Nanobody substitutions against a cysteinyl-tRNA ligase anticodon binding domain

A negatively charged aspartate stands out among the leucines and isoleucines of a largely helical site on the target, a bacterial protein containing a cysteinyl-tRNA ligase anticodon binding domain. The binder is a 117-residue nanobody. All structures and binding effects here are model predictions, and experiments might show something different.

Target sequence: MGQVLGLLPADYAELEEKGGGDLDALMQILIDIRNKLRKEKQFALADEIRDRLKQAGIELKDTPQGTEWKLV

Starting nanobody: QVQLQESGGGLVQPGGSLRLSCAASGSSISNYVLGWYRQAPGKQRELVAAILPGGITGYADSVKGRFTISRDNAKNTVYLQMNSLKPEDTAVYYCTAFSLRTLAFYWGQGTQVTVSS

This is the structural model for those sequences.
């Protein structure tokens, strides 16, 4: 597959099926980092991660079972 | 745009070590989330390590304690130190830069790591 690296949103059916498999993996690590920042009371940095993700169309949802994410 | 070029891959015995480097050009890496993905034949690509602009790191469970990601903004380079290598670490390793501003991924062309007796 001759994937064009760069901005990825809507143009590849395989990306839709992978559901952002690369993105999902990164989101798990970003969520882990954000959780560590919150435990360390570095709230401004944790909020920057959430805010930038939201600006780019990713929402985080904090639940009792952990932080979830979705594309909006 | 940032362009990424990996180096340092090769053949190593189980228990050995390798250090991967990723040189960036076209833009400073200082504001990107940098990472290393890997893909074994027939498997999905997986993220193994990431480092934020501020230097905070995160790792996949499969590599915690064995791999260390680091960045040198002055050299515009990111590194992956891989210790205690196992056959299951065999993969093509890709350097990435990810913008939190745009959600854009930039990818290197990959470097092969083979862990075999």

Residues are numbered sequentially along each chain, not by an antibody scheme. The aspartate is target D22. In the starting model it forms a salt bridge with the binder's framework residue R45, and its backbone makes a hydrogen bond with binder Y37. The binder's CDR2 and CDR3 loops lie against the nonpolar surface nearby. Every substitution is in the binder, and each design is compared with the best design so far.

1. Is the L100F/Y106W design worth synthesizing if the goal is tighter binding? Likely yes, as predicted binding improves. In CDR3, L100 rests against target R52, whereas F100 also reaches target L30, L53 and A56, plausibly because its broad ring covers more nonpolar surface. Position 106 has no lasting contact as tyrosine or tryptophan. The contacts point to F100, but this pair cannot apportion the credit. Both substitutions carry forward.

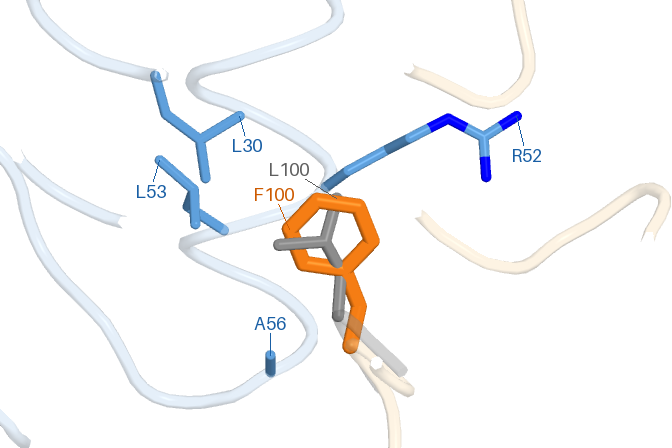
L100F near target L30, R52, L53 and A56, with the old binder laid onto the new pose, the old side chain gray, the new one orange and target residues blue. In every panel, a dashed line is a polar contact in that particular model; the text goes by what most predictions agree on, which may be fewer bonds.

2. Does I56P improve complementarity with the target? Yes, computed binding improves. In CDR2, I56 sits against target I33, while the proline only grazes target I33 and L37, and the binder shifts. Lighter contact does not explain a gain, though proline may hold the loop in a useful shape. P56 joins the best design so far.

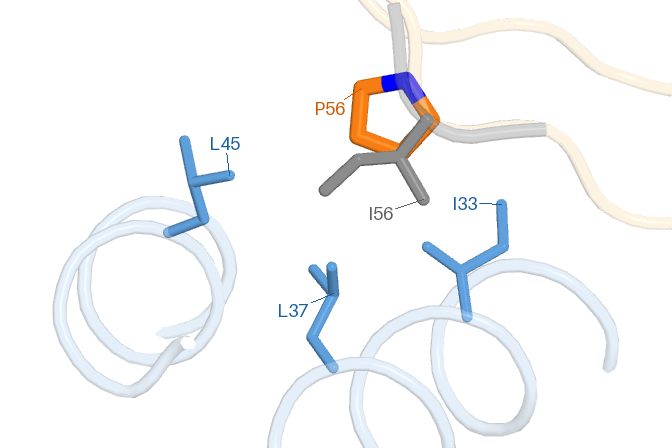
I56P with target I33, L37 and L45.

3. Does G58V help or hurt? It hurts badly in the prediction. G58 in CDR2 just brushes target I29 and I33, and with valine there the model finds no reliable placement for the binder. Glycine has no side chain and permits unusual backbone angles, so the position may need either that clearance or that freedom. G58 stays.

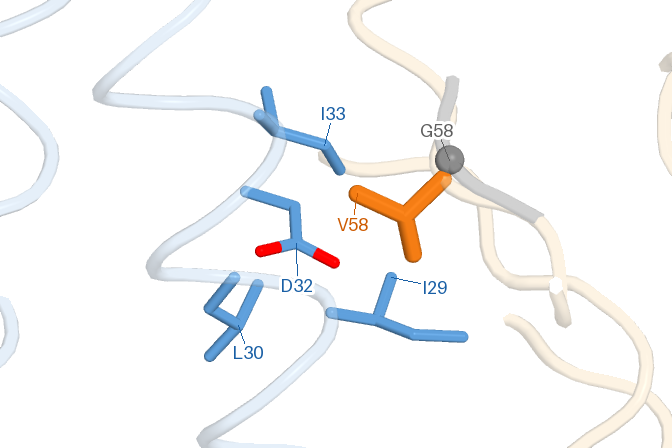
G58V laid onto the earlier design's pose, near target I29, L30, D32 and I33.

4. What is the verdict on F105L? Strongly unfavorable, with much weaker predicted binding. F105 in CDR3 lies against target D22, L23 and L26, and the leucine design has no dependable pose. Leucine is still hydrophobic, which suggests that the size and flat shape of the phenyl ring matter here. F105 stays.

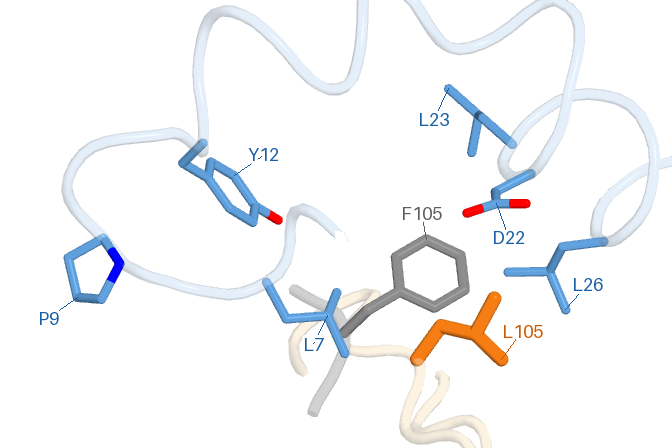
F105L with target L7, P9, Y12, D22, L23 and L26.

5. Would you keep G58D or drop it? Drop it, since modelled binding suffers. Where glycine skims target I29 and I33, the aspartate presses on I33 and comes close to the like charge of target D32, and the pose moves. Repulsion may contribute, but neutral valine fares worse still, so the loss of glycine itself is the likelier common cause.

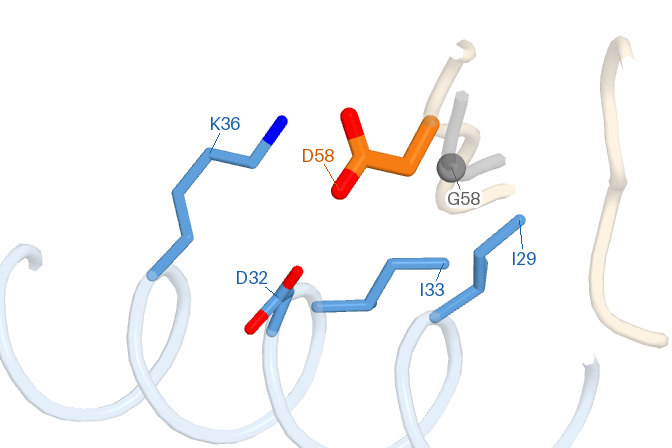
G58D with target I29, D32, I33 and K36.

6. Would Y59F/F105I be worth making for tighter binding? No, it is predicted to bind far worse. Position 59 in CDR2 grazes target I29 with either ring. I105, however, keeps only a faint touch on target D22 and gives up the phenylalanine's contacts with L23 and L26. The binder shifts, and its F98 also loses target L23. Position 105 is the likely cause, although neither substitution is tested alone.

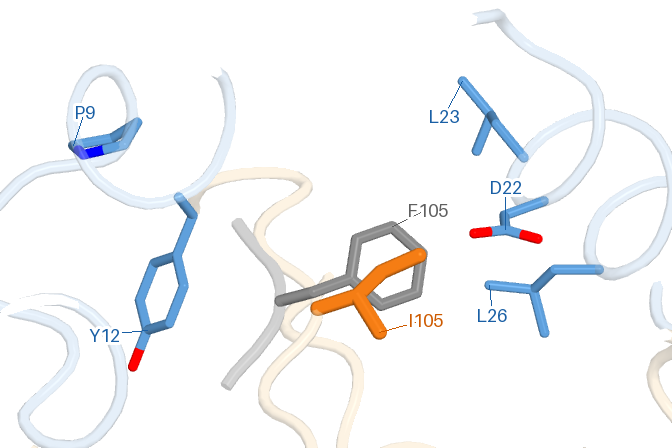
F105I with target P9, Y12, D22, L23 and L26.

7. Does N31T/L103M give a better fit to the target? No, predicted binding worsens. In CDR1, threonine loses the slight contact N31 has with target R52. In CDR3, L103 sits on target A56 and I58, while methionine keeps I58 and trades A56 for L23. The pose changes and binder F100 comes away from target R52. The longer, more flexible methionine may reseat the loop, but either substitution could be responsible. Neither is kept.

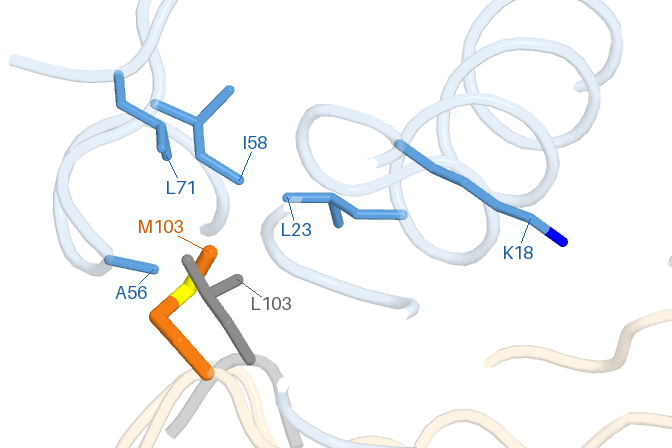
L103M with target K18, L23, A56, I58 and L71.

8. Is T57P a help or a hindrance? A severe hindrance, by the prediction. T57 in CDR2 makes only glancing contact with target I33, yet the proline design cannot be placed with confidence. So small a contact hardly explains the loss. Proline removes a backbone NH and, directly after binder P56, may overconstrain the strand. T57 stays.

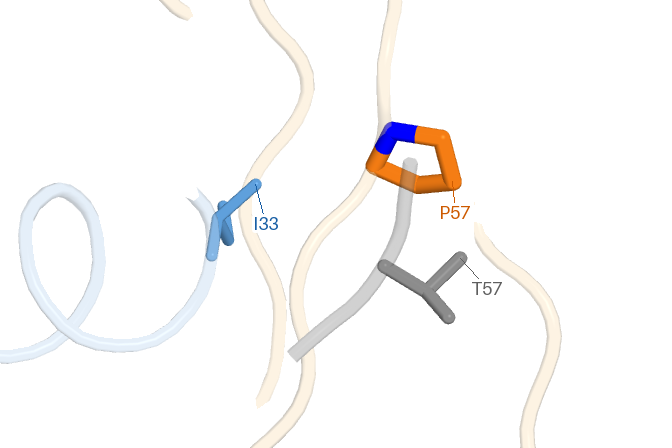
T57P with target I33.

9. How does F100E come out? Very unfavorably, with far weaker computed binding. In the best design so far, F100 lies against target R52 and L53. Glutamate might in principle pair with the arginine, but no credible pose emerges. The likely reading is that this spot wants a broad nonpolar face, for which an opposite charge is no replacement. F100 stays.

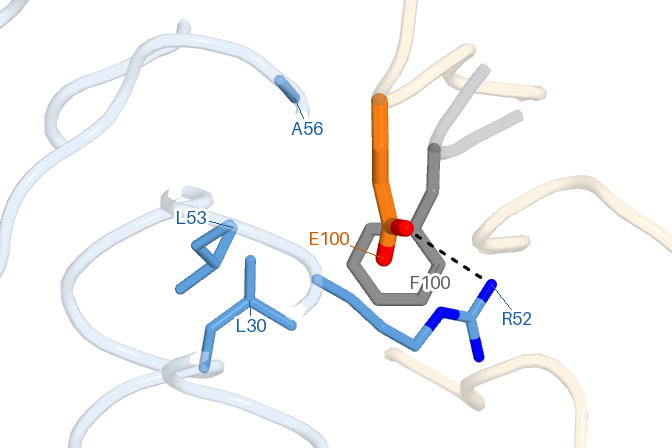
F100E with target L30, R52, L53 and A56.

10. Should G58Y be kept or dropped? Dropped, because predicted binding falls sharply. The glycine's light touch on target I29 and I33 gives way to an uncertain pose. A ring could cover such isoleucines if it had room, but this position does not appear to accept one.

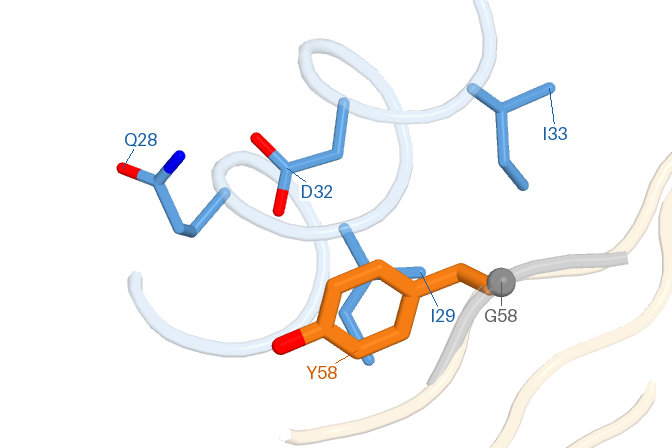
G58Y laid onto the earlier design's pose, near target Q28, I29, D32 and I33.

11. Does G58W merit synthesis as a route to tighter binding? No, it is expected to bind much worse. With the largest side chain replacing the glycine beside target I29 and I33, the model again settles on no trustworthy arrangement. Branched, acidic and aromatic replacements all lose ground, which points to a need for glycine's compactness or backbone freedom.

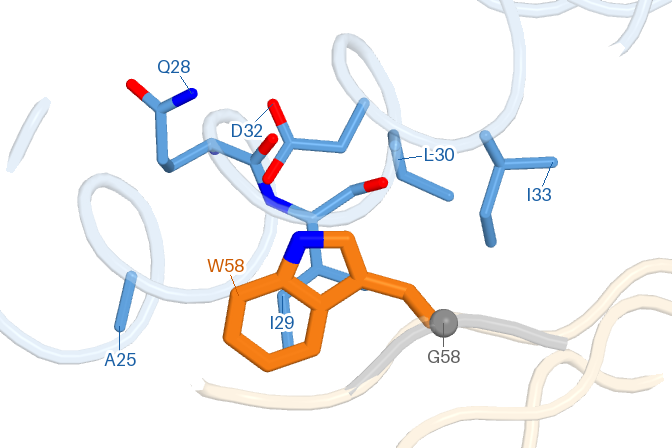
G58W laid onto the earlier design's pose, near target A25, Q28, I29, L30, D32 and I33.

12. Does P53Q make the interface more complementary? No, predicted binding is about the same. Proline and glutamine at this CDR2 position both just reach target R52, although the pose shifts. Glutamine can form hydrogen bonds but gains no firm contact, so the position seems tolerant of this exchange. The best design so far keeps P53.

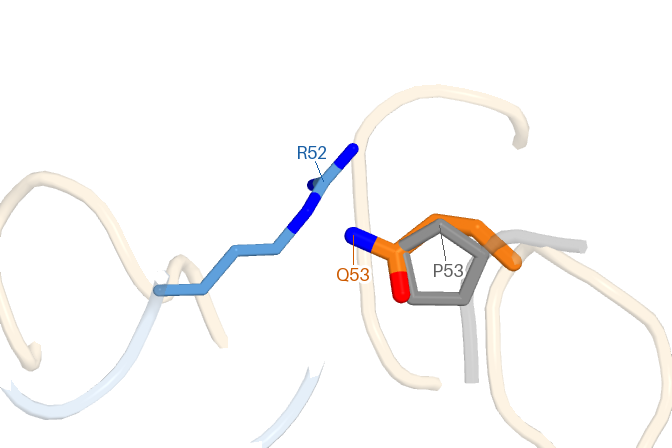
P53Q with target R52.

13. Does Y59I/F105L help or hurt? It greatly hurts modelled binding. Y59 grazes target I29 and F105 covers target D22, L23 and L26, but the double variant has no reliable pose. F105L alone already causes a large loss, so this design shows only that Y59I does not rescue it. Both are discarded.

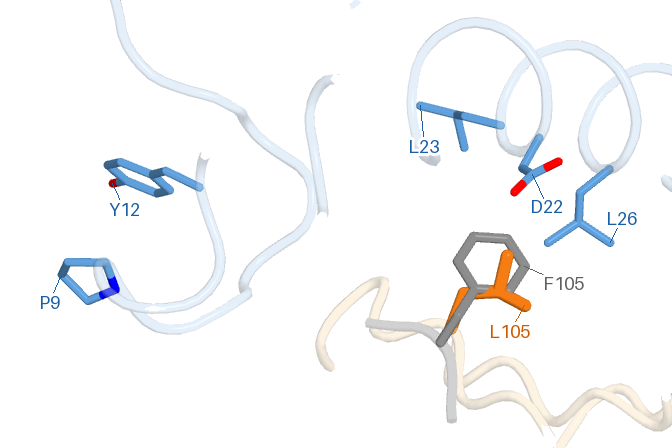
F105L with target P9, Y12, D22, L23 and L26.

14. What is the verdict on L52V/G58A? Heavily unfavorable, with much weaker binding predicted. In CDR2, L52 nestles against target L30, I33 and I49, and G58 skims target I29 and I33. Shortening one while adding a methyl group to the other leaves the binder's placement unresolved. The earlier results at position 58 cast suspicion on alanine, but this design cannot separate the two. The pair is set aside.

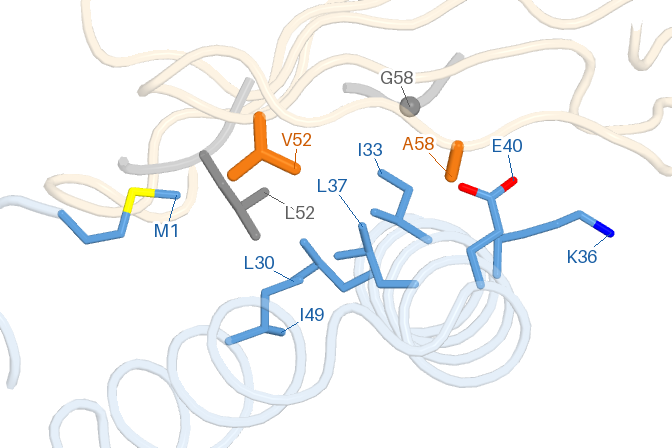
L52V/G58A with target M1, L30, I33, K36, L37, E40 and I49.

15. Would you keep F105Y or drop it? Drop it, as computed binding suffers greatly. Of the phenylalanine's partners, target D22, L23 and L26, tyrosine retains only L26, and the binder moves. The added hydroxyl may be too bulky or too polar for the space. Together with the leucine and isoleucine designs, this suggests a close fit to an unmodified phenyl ring.

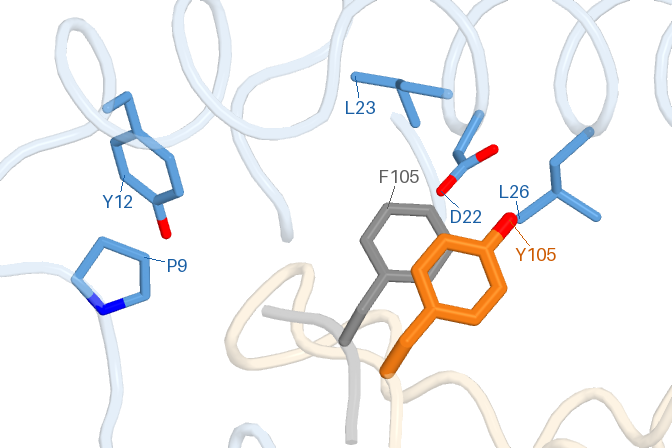
F105Y with target P9, Y12, D22, L23 and L26.

16. Is F100L worth synthesizing in pursuit of tighter binding? No, predicted binding is far weaker. Restoring the starting leucine removes the ring that lies on target R52 and L53, and the pose becomes uncertain. Because binder W106 and P56 remain, this isolates the value of F100 in the current background. Both leucine and glutamate fall short, so the ring's breadth probably matters as well as its hydrophobicity.

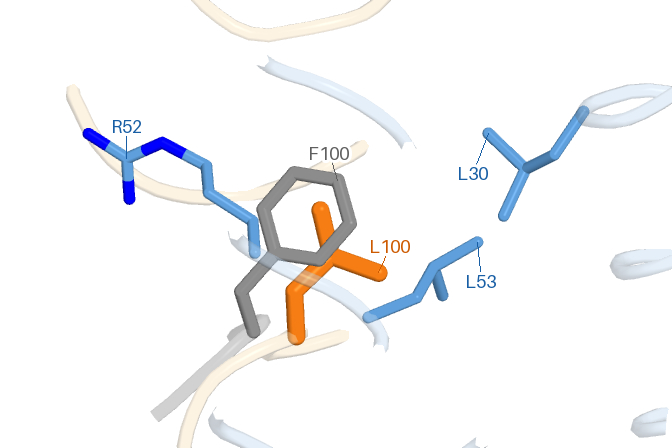
F100L with target L30, R52 and L53.

17. Does P56A/L103P improve the match to the target? No, modelled binding worsens drastically. Binder P56 lightly touches target I33 and L37, binder L103 rests on target A56 and I58, and the variant yields no convincing pose. Alanine may loosen CDR2, while proline may bend CDR3 and shorten its hydrophobic reach. The effects cannot be told apart, and neither substitution is kept.

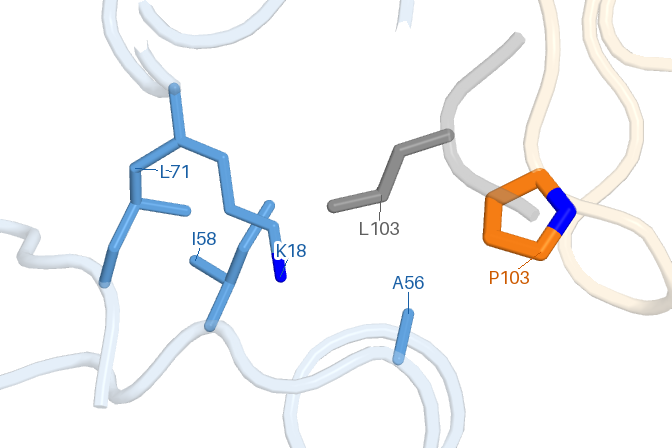
L103P laid onto the earlier design's pose, near target K18, A56, I58 and L71.

18. Does L52V alone help or hurt? It helps, according to the prediction. Leucine sits firmly against target L30, I33 and I49, whereas valine only brushes them, and binder V33 in CDR1 now reaches target L30. The smaller side chain may let the neighboring surface settle closer. This also implicates G58A, alone or in combination, in the loss seen in design 14. V52 is carried forward.

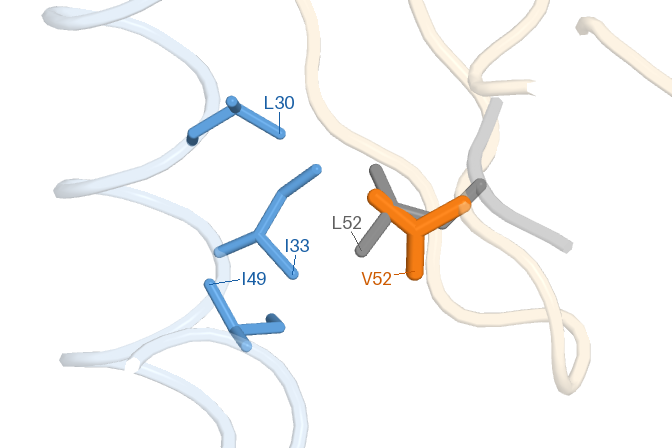
L52V with target L30, I33 and I49.

The best design overall combines L52V, I56P, L100F and Y106W. Its predicted binding is far better than that of the starting nanobody, and its modelled interface is moderately confident.

Final nanobody: QVQLQESGGGLVQPGGSLRLSCAASGSSISNYVLGWYRQAPGKQRELVAAIVPGGPTGYADSVKGRFTISRDNAKNTVYLQMNSLKPEDTAVYYCTAFSFRTLAFWWGQGTQVTVSS

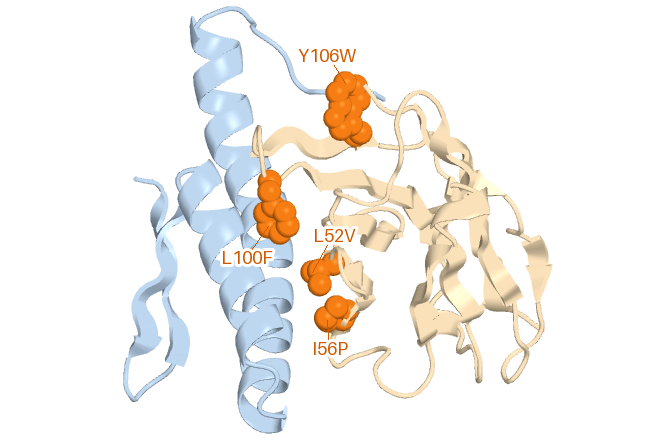
The whole final complex, with the target pale blue, the binder pale orange and side chains that differ from the start as orange spheres.

The predictions favor a mostly hydrophobic binder face with a polar anchor at target D22. Binder R45 supplies the salt bridge, Y37 the hydrogen bond and W107 further packing, while L47 covers target A25, L26 and I29. These framework residues are never varied, so their importance is inferred from contacts alone.

In CDR3, the predictions favor phenylalanine at 105, against target D22, L23 and L26, and at 100, against target R52 and L53. The untested binder F98 also covers target L23 and L26. Leucine at 103 appears to suit target A56 and I58, though it is only changed alongside other positions, and W106 has no demonstrated role.

In CDR2, they favor compact residues: valine at 52, with binder V33 meeting target L30, proline at 56 against target L37, and glycine at 58 beside target I29 and I33. They weigh against any side chain tried at 58, proline at 57, leucine or glutamate at 100, and aliphatic residues or tyrosine at 105.